# Shaping a minibinder against FliT

FliT is a small helical protein of the bacterial flagellar system. The site considered here lies on its helices, where nonpolar side chains sit among polar and charged ones. An 80-residue minibinder meets this surface mainly through its own helices 1 and 3.

Target sequence: MYKQILELTEEIETVIGTDDHVRLQNLMARRAEYFSVMEGQGPQPSPGAITIIKKIQECESRCQEQAIRKIESLKKDMDEIRKGKRLGKAYGRFASNG

Starting binder: MKRSERFEKQLELLLDLLEELKDIVEDKDEKKEVEKIEEAIEEAMKEFKEKPFDPDEPSTYFERFFVAFTKFLKIAKEAL

Here is the predicted structure of the unmutated complex.
């Protein structure tokens, strides 16, 4: 169970960089299903499972750091829009079709 | 800093960005969607402060953060 969660978490890490939020949502849902199954089982992880759990947590931290960097990049874009669309190249064309 | 405290600060950062996104979004329905995401983050932060964080268990903090993050990305890309 924990190995499958680690694999899904590692896939999430790769998807953050692709901007595929639909796939990200699907991976999160599959991961949550494994946690739901484990809640119905015994609560005592083996020493080997503890090692995998720590790897999952480390991967989760990397995912969140990547997400924060992307959020900060988007904040710069939002700041430019508040200042009246001074450059507008990467994002300014979205409004023309709205 | 504990792992749970780090994740809470990351949720706070996302909440701050959602406030900025809400100011940028002009559409009333999109503003309401942003507010729903903000409410979900606030509920997650409250729950995590009230429940013991298990350092040996993969955290639901990650799930709550990334559910909110994915919704933020969708709205931000449409608004930007």
């Amino acid at each position: 169970m924990y190995k499958q969660i680690l694999e899904l978490t590692e896939e999430i890490e790769t998807v953050i960089g692709t901007d595929d939020h639909v796939r990200l949502q699907n991976l999160m849902a599959r991961r949550a299903e494994y946690f739901s199954v484990m809640e119905g089982q015994g609560p005592q992880p083996s020493p080997g499972a503890i090692t995998i759990i720590k790897k999952i947590q480390e991967c989760e931290s990397r995912c969140q750091e990547q997400a924060i960097r992307k959020i900060e990049s988007l904040k710069k874009d939002m700041d430019e829009i508040r200042k009246g669309k001074r450059l507008g190249k990467a994002y300014g064309r979205f409004a023309s079709n709205g | 800093m504990k792992r749970s405290e780090r994740f809470e600060k990351q949720l706070e950062l996302l909440l701050d960005l959602l406030e900025e996104l809400k100011d940028i979004v002009e559409d009333k329905d999109e503003k309401k969607e942003v507010e729903k995401i903000e409410e979900a983050i606030e509920e997650a932060m409250k729950e995590f402060k009230e429940k013991p964080f298990d350092p040996d268990e993969p955290s639901t903090y990650f799930e709550r953060f990334f559910v909110a993050f994915t919704k933020f990305l969708k709205i931000a890309k449409e608004a930007l």

Structures and binding changes alike come from a model's predictions, and nothing here is measured. Each mutant carries one or two swaps in the binder and is compared with the parent sequence, meaning the best design so far.

## D56E and E78Q

The binder's loop residue Asp56 grazes target Ile53 and Gln57, while Glu78 in helix 3 has no lasting contact. With both swaps, binding is expected to stay level with the parent sequence. Glu56 only brushes target Gln57 and Gln78 finds no partner, so these mild changes probably have little to act on.

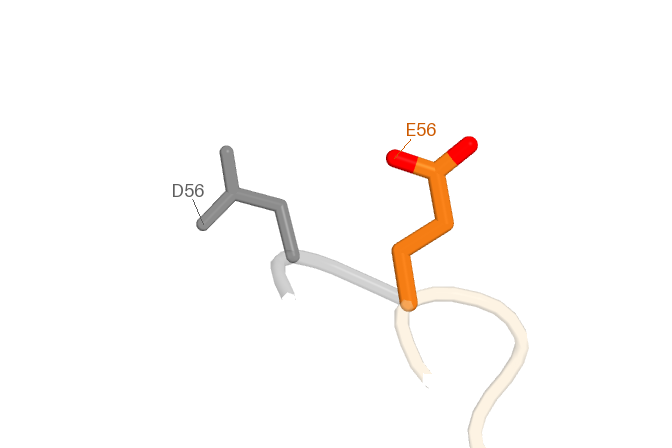
Close-up of D56E, with the old binder laid onto the new pose, the old side chain gray and the new one orange; target residues, blue in close-ups, are too distant to appear here. Throughout, dashed lines are the polar contacts of just the one model drawn; the discussion ignores those that don't recur across predictions.

## R6K

Arg6 in binder helix 1 scarcely reaches target Ser61. Replacing it with lysine leaves predicted binding about where it was. Lys6 keeps the positive charge and forms a salt bridge with target Glu65, but exposed ion pairs compete with water and may add little.

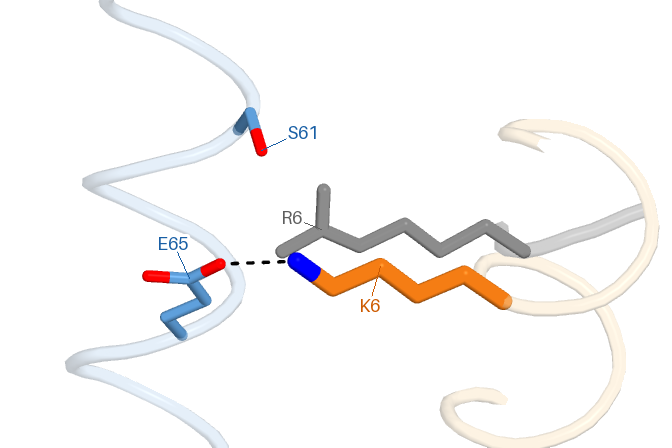
R6K with target Ser61 and Glu65.

## L14F and P58I

Leu14 in helix 1 rests on target Ile71, and Pro58 in the loop lies against target Tyr2, Phe35 and Ile53. Should these swaps be adopted, FliT is predicted to be held about as tightly. Phe14 still meets Ile71, while Ile58 gives up the proline's packing and skims target Gln57 and Glu60. That packing appears dispensable, unless the larger ring at 14 compensates.

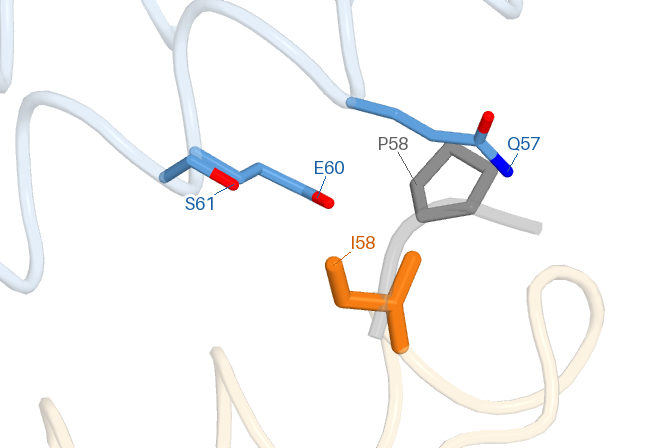
P58I with target Gln57, Glu60 and Ser61, the old binder laid onto the new pose.

## F62L and F65Q

Both phenylalanines belong to binder helix 3. Phe62 nestles among target Ile12, Met28, Arg31, Glu60, Cys63 and Gln64, and Phe65 covers target Ala67. Versus the parent sequence, this mutant is predicted to bind far worse. The model cannot place it reliably, so there are no new contacts to interpret. Shrinking one ring to leucine and making the other residue polar plausibly strips away central nonpolar packing, though the blame cannot be divided.

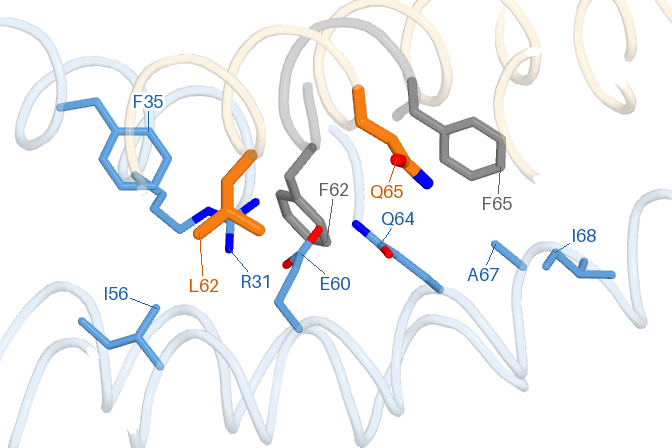
F62L and F65Q with target residues including Arg31, Glu60, Gln64 and Ala67.

## F62L and F66Y

The same leucine swap now accompanies a change at Phe66, which touches target Ile16, Met28, Cys63, Gln64 and Ala67. This mutant is computed to bind less strongly than the parent sequence. Tyr66 keeps most of its packing and hydrogen-bonds to the target backbone at Cys63 and Gln64, but Leu62 retains only Glu60. The vacated space at 62 is the likelier cause, although neither swap is isolated.

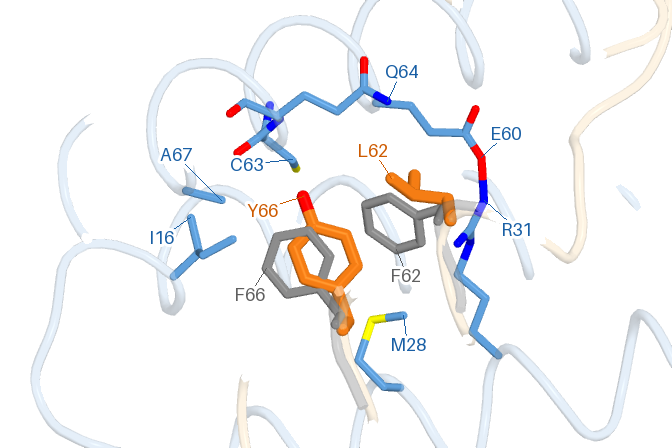
F66Y and F62L with target Ile16, Met28, Arg31, Glu60, Cys63, Gln64 and Ala67.

## E20P and P55L

Glu20 in helix 1 forms a salt bridge with target Lys75 but also sits near the like-charged Asp79. Pro55 in the loop makes a backbone hydrogen bond to target Gln57. Once both are replaced, binding is expected to remain about level. Pro20 leans on target Arg82, and Leu55 has no persistent contact. Relief of repulsion may offset the lost bonds and proline's poor fit in a helix.

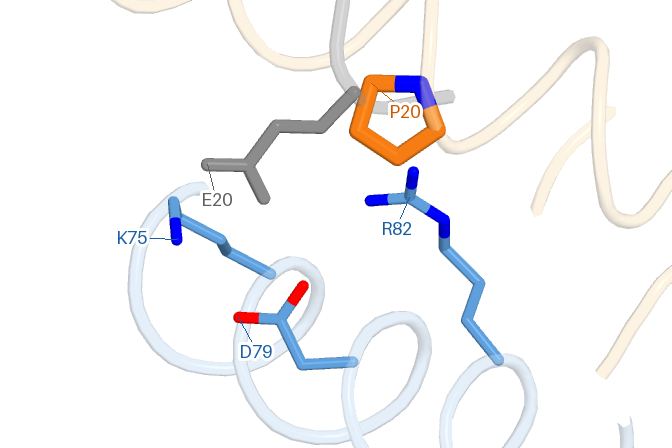
E20P with target Lys75, Asp79 and Arg82.

## L13V and F62R

Leu13 in helix 1 packs against target Ile68, and Phe62 occupies its niche beside target Met28 and Cys63. Together these swaps impair predicted binding. Val13 only grazes target Ile71. Arg62 forms a salt bridge with target Glu60 and hydrogen bonds to Gln64 and the Gln57 backbone, but abandons Ile12, Met28, Arg31 and Cys63. The new polar bonds seem unable to repay the packing lost at the two positions.

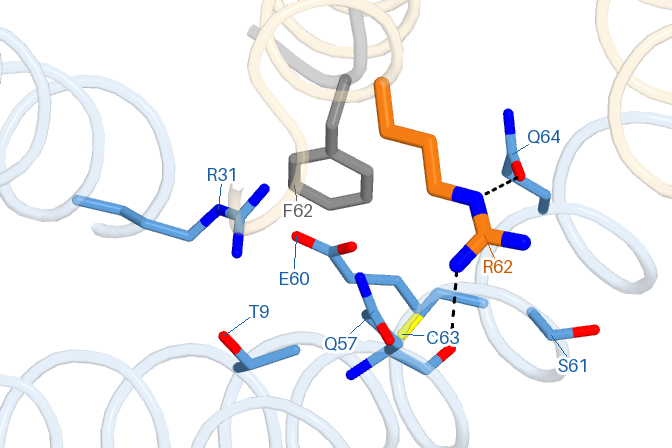
F62R with target residues including Arg31, Gln57, Glu60, Ser61, Cys63 and Gln64.

## Q10S and E57Y

Gln10 in helix 1 hydrogen-bonds to target Gln64 and lies against it and Ile68, while the loop's Glu57 hardly meets target Gln57. With serine and tyrosine in their places, FliT should be held about equally tightly, by the model's estimate. Ser10 preserves the hydrogen bond and the Ile68 contact, and Tyr57 merely skims the target, which may explain the small effect.

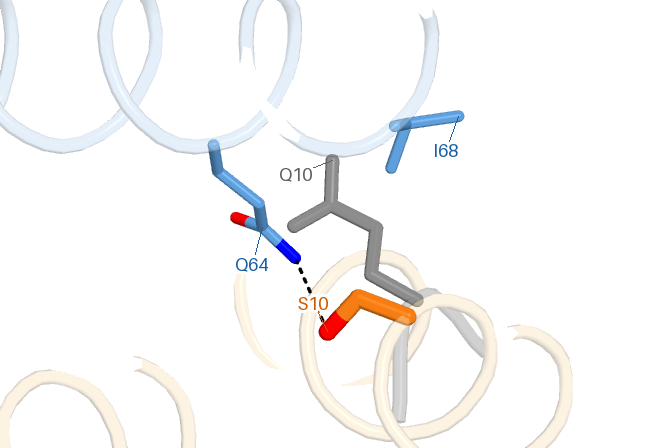
Q10S with target Gln64 and Ile68.

## K51A

Lys51 is a binder loop residue with no regular partner on FliT. Versus the parent sequence, the alanine mutant is predicted to bind about equally well. Ala51 is also out of contact, so the position probably contributes little to the interface.

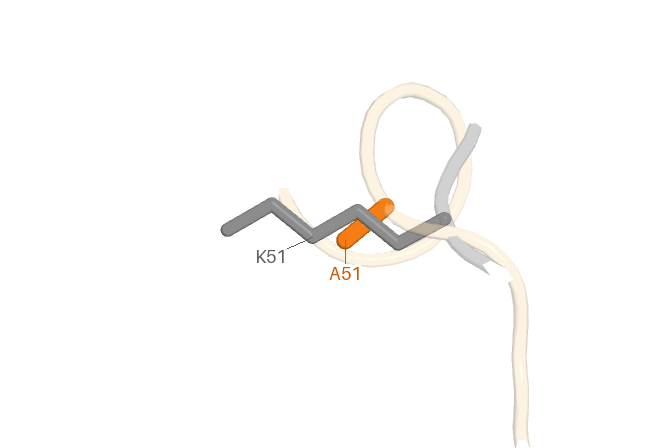
K51A, with no target residue near enough to draw.

## E63D and F66I

In helix 3, Glu63 touches target Met28, and Phe66 spans the patch from target Ile16 to Ala67. The double mutant is computed to bind about as strongly as the parent sequence. Asp63 keeps Met28 and adds a salt bridge with target Arg31, while Ile66 settles on target Leu24 and Met28. A smaller nonpolar residue seems acceptable at 66, though the salt bridge could mask a cost.

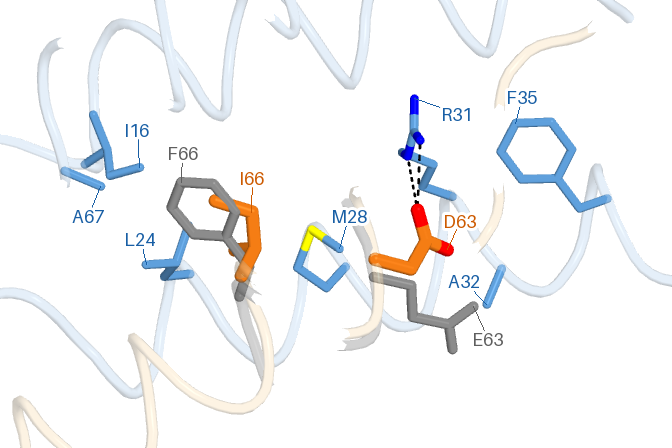
F66I and E63D with target residues including Ile16, Leu24, Met28 and Arg31.

## P58V and L80Y

Pro58 contacts target Tyr2, Phe35 and Ile53, and the binder's terminal Leu80 lies on target Asp77, Met78 and Ile81. With both swaps, binding is expected to fall sharply, and no dependable pose emerges. Since the similar isoleucine was tolerated at 58, suspicion falls on the bulkier, more polar Tyr80, but the pairing leaves this unproven.

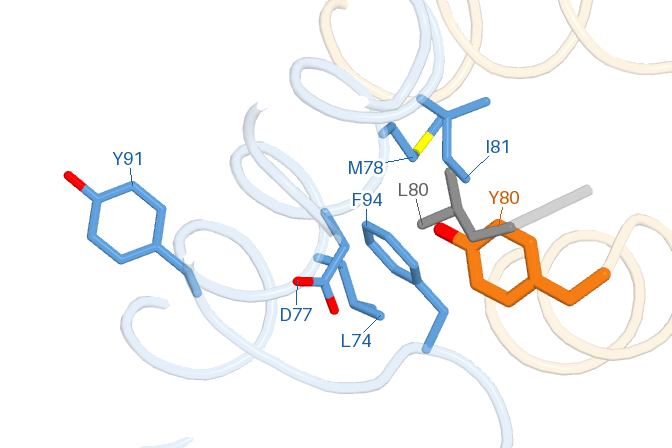
L80Y with target residues including Leu74, Asp77, Met78 and Ile81.

## Q10L and K74M

Gln10 meets target Gln64 and Ile68, with a hydrogen bond to the former, and Lys74 in helix 3 rests on target His21. This pair improves predicted binding and becomes the new parent sequence. Leu10 loses the hydrogen bond but covers Gln64, Ala67 and Ile68, while Met74 meets target Gln25. Nearby, binder Leu13 gains target Ile71, and Arg6 hydrogen-bonds to target Ser61. Leucine plausibly suits this largely nonpolar patch better than glutamine or serine, though Met74 may share the credit.

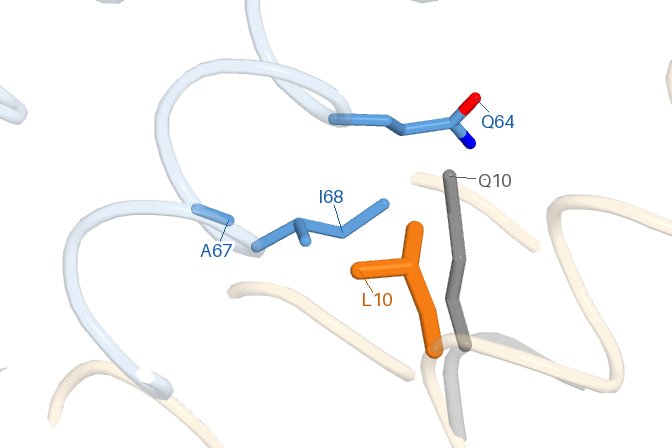
Q10L with target Gln64, Ala67 and Ile68.

## F62W

In the updated parent sequence, Phe62 touches target Met28, Arg31, Glu60 and Cys63. Should tryptophan replace it, FliT is predicted to be held more weakly. Trp62 contacts Glu60, Cys63 and Gln64 but loses Met28 and Arg31. This single swap suggests that shape matters: the larger ring, like leucine and arginine, apparently cannot sit where phenylalanine does.

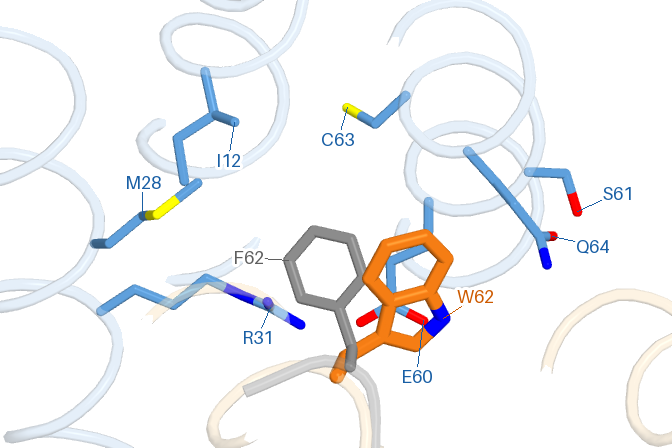
F62W with target residues including Met28, Arg31, Glu60, Cys63 and Gln64.

## E20L

Glu20 still pairs with target Lys75 while lying close to target Asp79. Versus the parent sequence, the leucine mutant is predicted to bind better, and it is carried forward. Leu20 packs against target Met78 and against Lys75 and Arg82, whose long side chains offer nonpolar stems. The proline mutant also removed the charge, without a gain, so leucine's broader packing and helix preference probably matter beyond relieving repulsion.

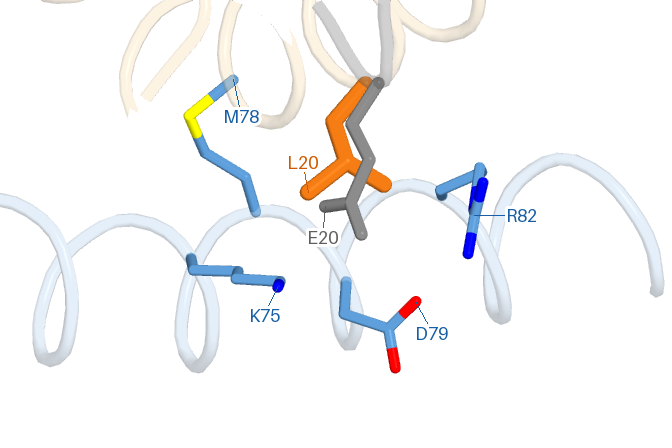
E20L with target Lys75, Met78, Asp79 and Arg82.

## V25I and E63L

Val25, in the loop after helix 1, brushes target Lys85, and Glu63 now lies on target Met28 and Ala32. This mutant is computed to bind less strongly than the parent sequence. Both new residues keep the same partners, so the contacts do not explain the decline. An acid at 63 may suit nearby target Arg31, consistent with the tolerated aspartate, but Ile25 cannot be excluded.

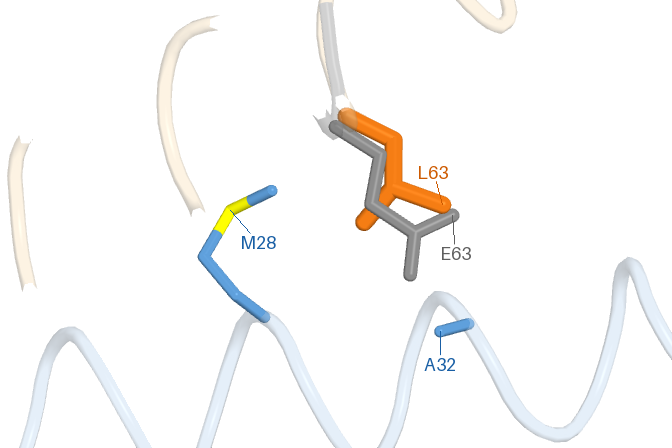
E63L with target Met28 and Ala32.

## D16E and A79V

Asp16 in helix 1 forms a salt bridge with target Lys75, and Ala79 in helix 3 has no sustained contact. With both swaps, binding is expected to increase, making this the new parent sequence. Glu16 keeps the bridge, and Val79 just reaches target Ile81. Elsewhere, binder Lys9 gains target Ile68, while Asp23 and Glu26 engage target Lys85. Glutamate's longer reach and greater helix preference may seat helix 1 better, but neither swap is tested alone.

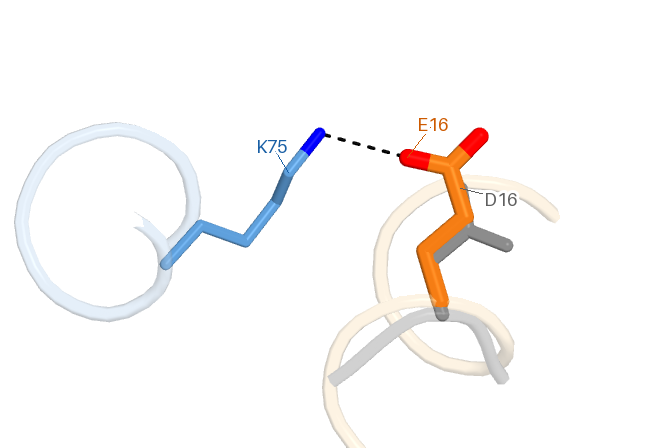
D16E with target Lys75.

## L17F and L73I

Leu17 in helix 1 sits against target Ile71, Leu74 and Lys75, and Leu73 in helix 3 touches target His21. Together, these swaps severely impair predicted binding. Phe17 contacts Lys75 and Met78 but loses Ile71 and Leu74, while Ile73 keeps His21 and adds target Lys70. Binder Leu13, Ile24 and Glu26 also lose contacts, suggesting that the ring displaces helix 1, although Ile73 may contribute.

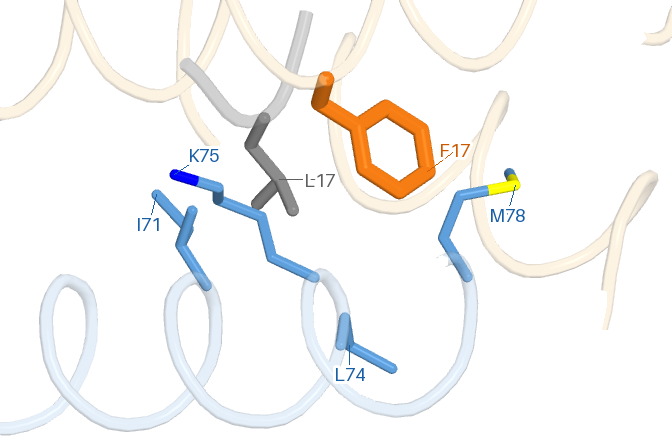
L17F with target Ile71, Leu74, Lys75 and Met78.

## The resulting design

The best design carries Q10L, D16E, E20L, K74M and A79V. It is predicted to bind far better than the starting binder, with a confidently modelled interface.

Final binder: MKRSERFEKLLELLLELLELLKDIVEDKDEKKEVEKIEEAIEEAMKEFKEKPFDPDEPSTYFERFFVAFTKFLMIAKEVL

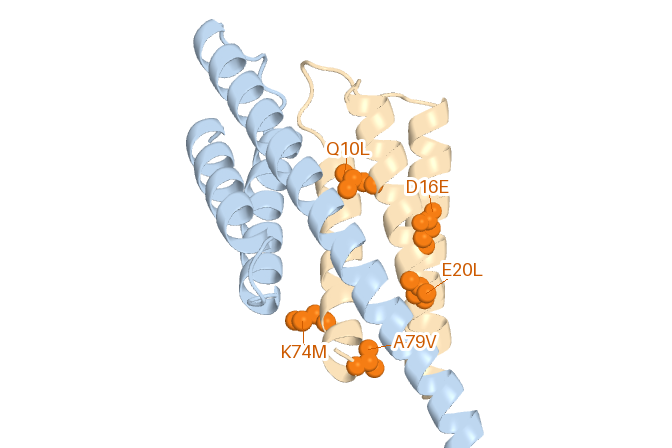
The final complex, with the target pale blue, the binder pale orange and the side chains that differ from the start as orange spheres.

## What FliT wants from a binder

The predictions favor a nonpolar stripe on binder helix 1, with leucines at 10, 13, 17 and 20 following the target from Ala67 and Ile68 through Ile71 to Met78. On helix 3, they favor phenylalanine at 62, beside target Met28 and Cys63, supported by Phe65 over Ala67 and a nonpolar residue at 66. Acids fit at the margins, with binder 16 facing target Lys75 and 63 near Arg31. Met74 and Val79 belong to favored pairs, but their individual value is unknown.

The predictions argue against replacing Phe62, even with a larger ring, and against trading central packing for polar bonds. More tentatively, they discourage large aromatics at 17 and 80, glutamine at 65, valine at 13 and leucine at 63. Swaps at loop positions 51, 55, 56 and 57 bring little predicted change.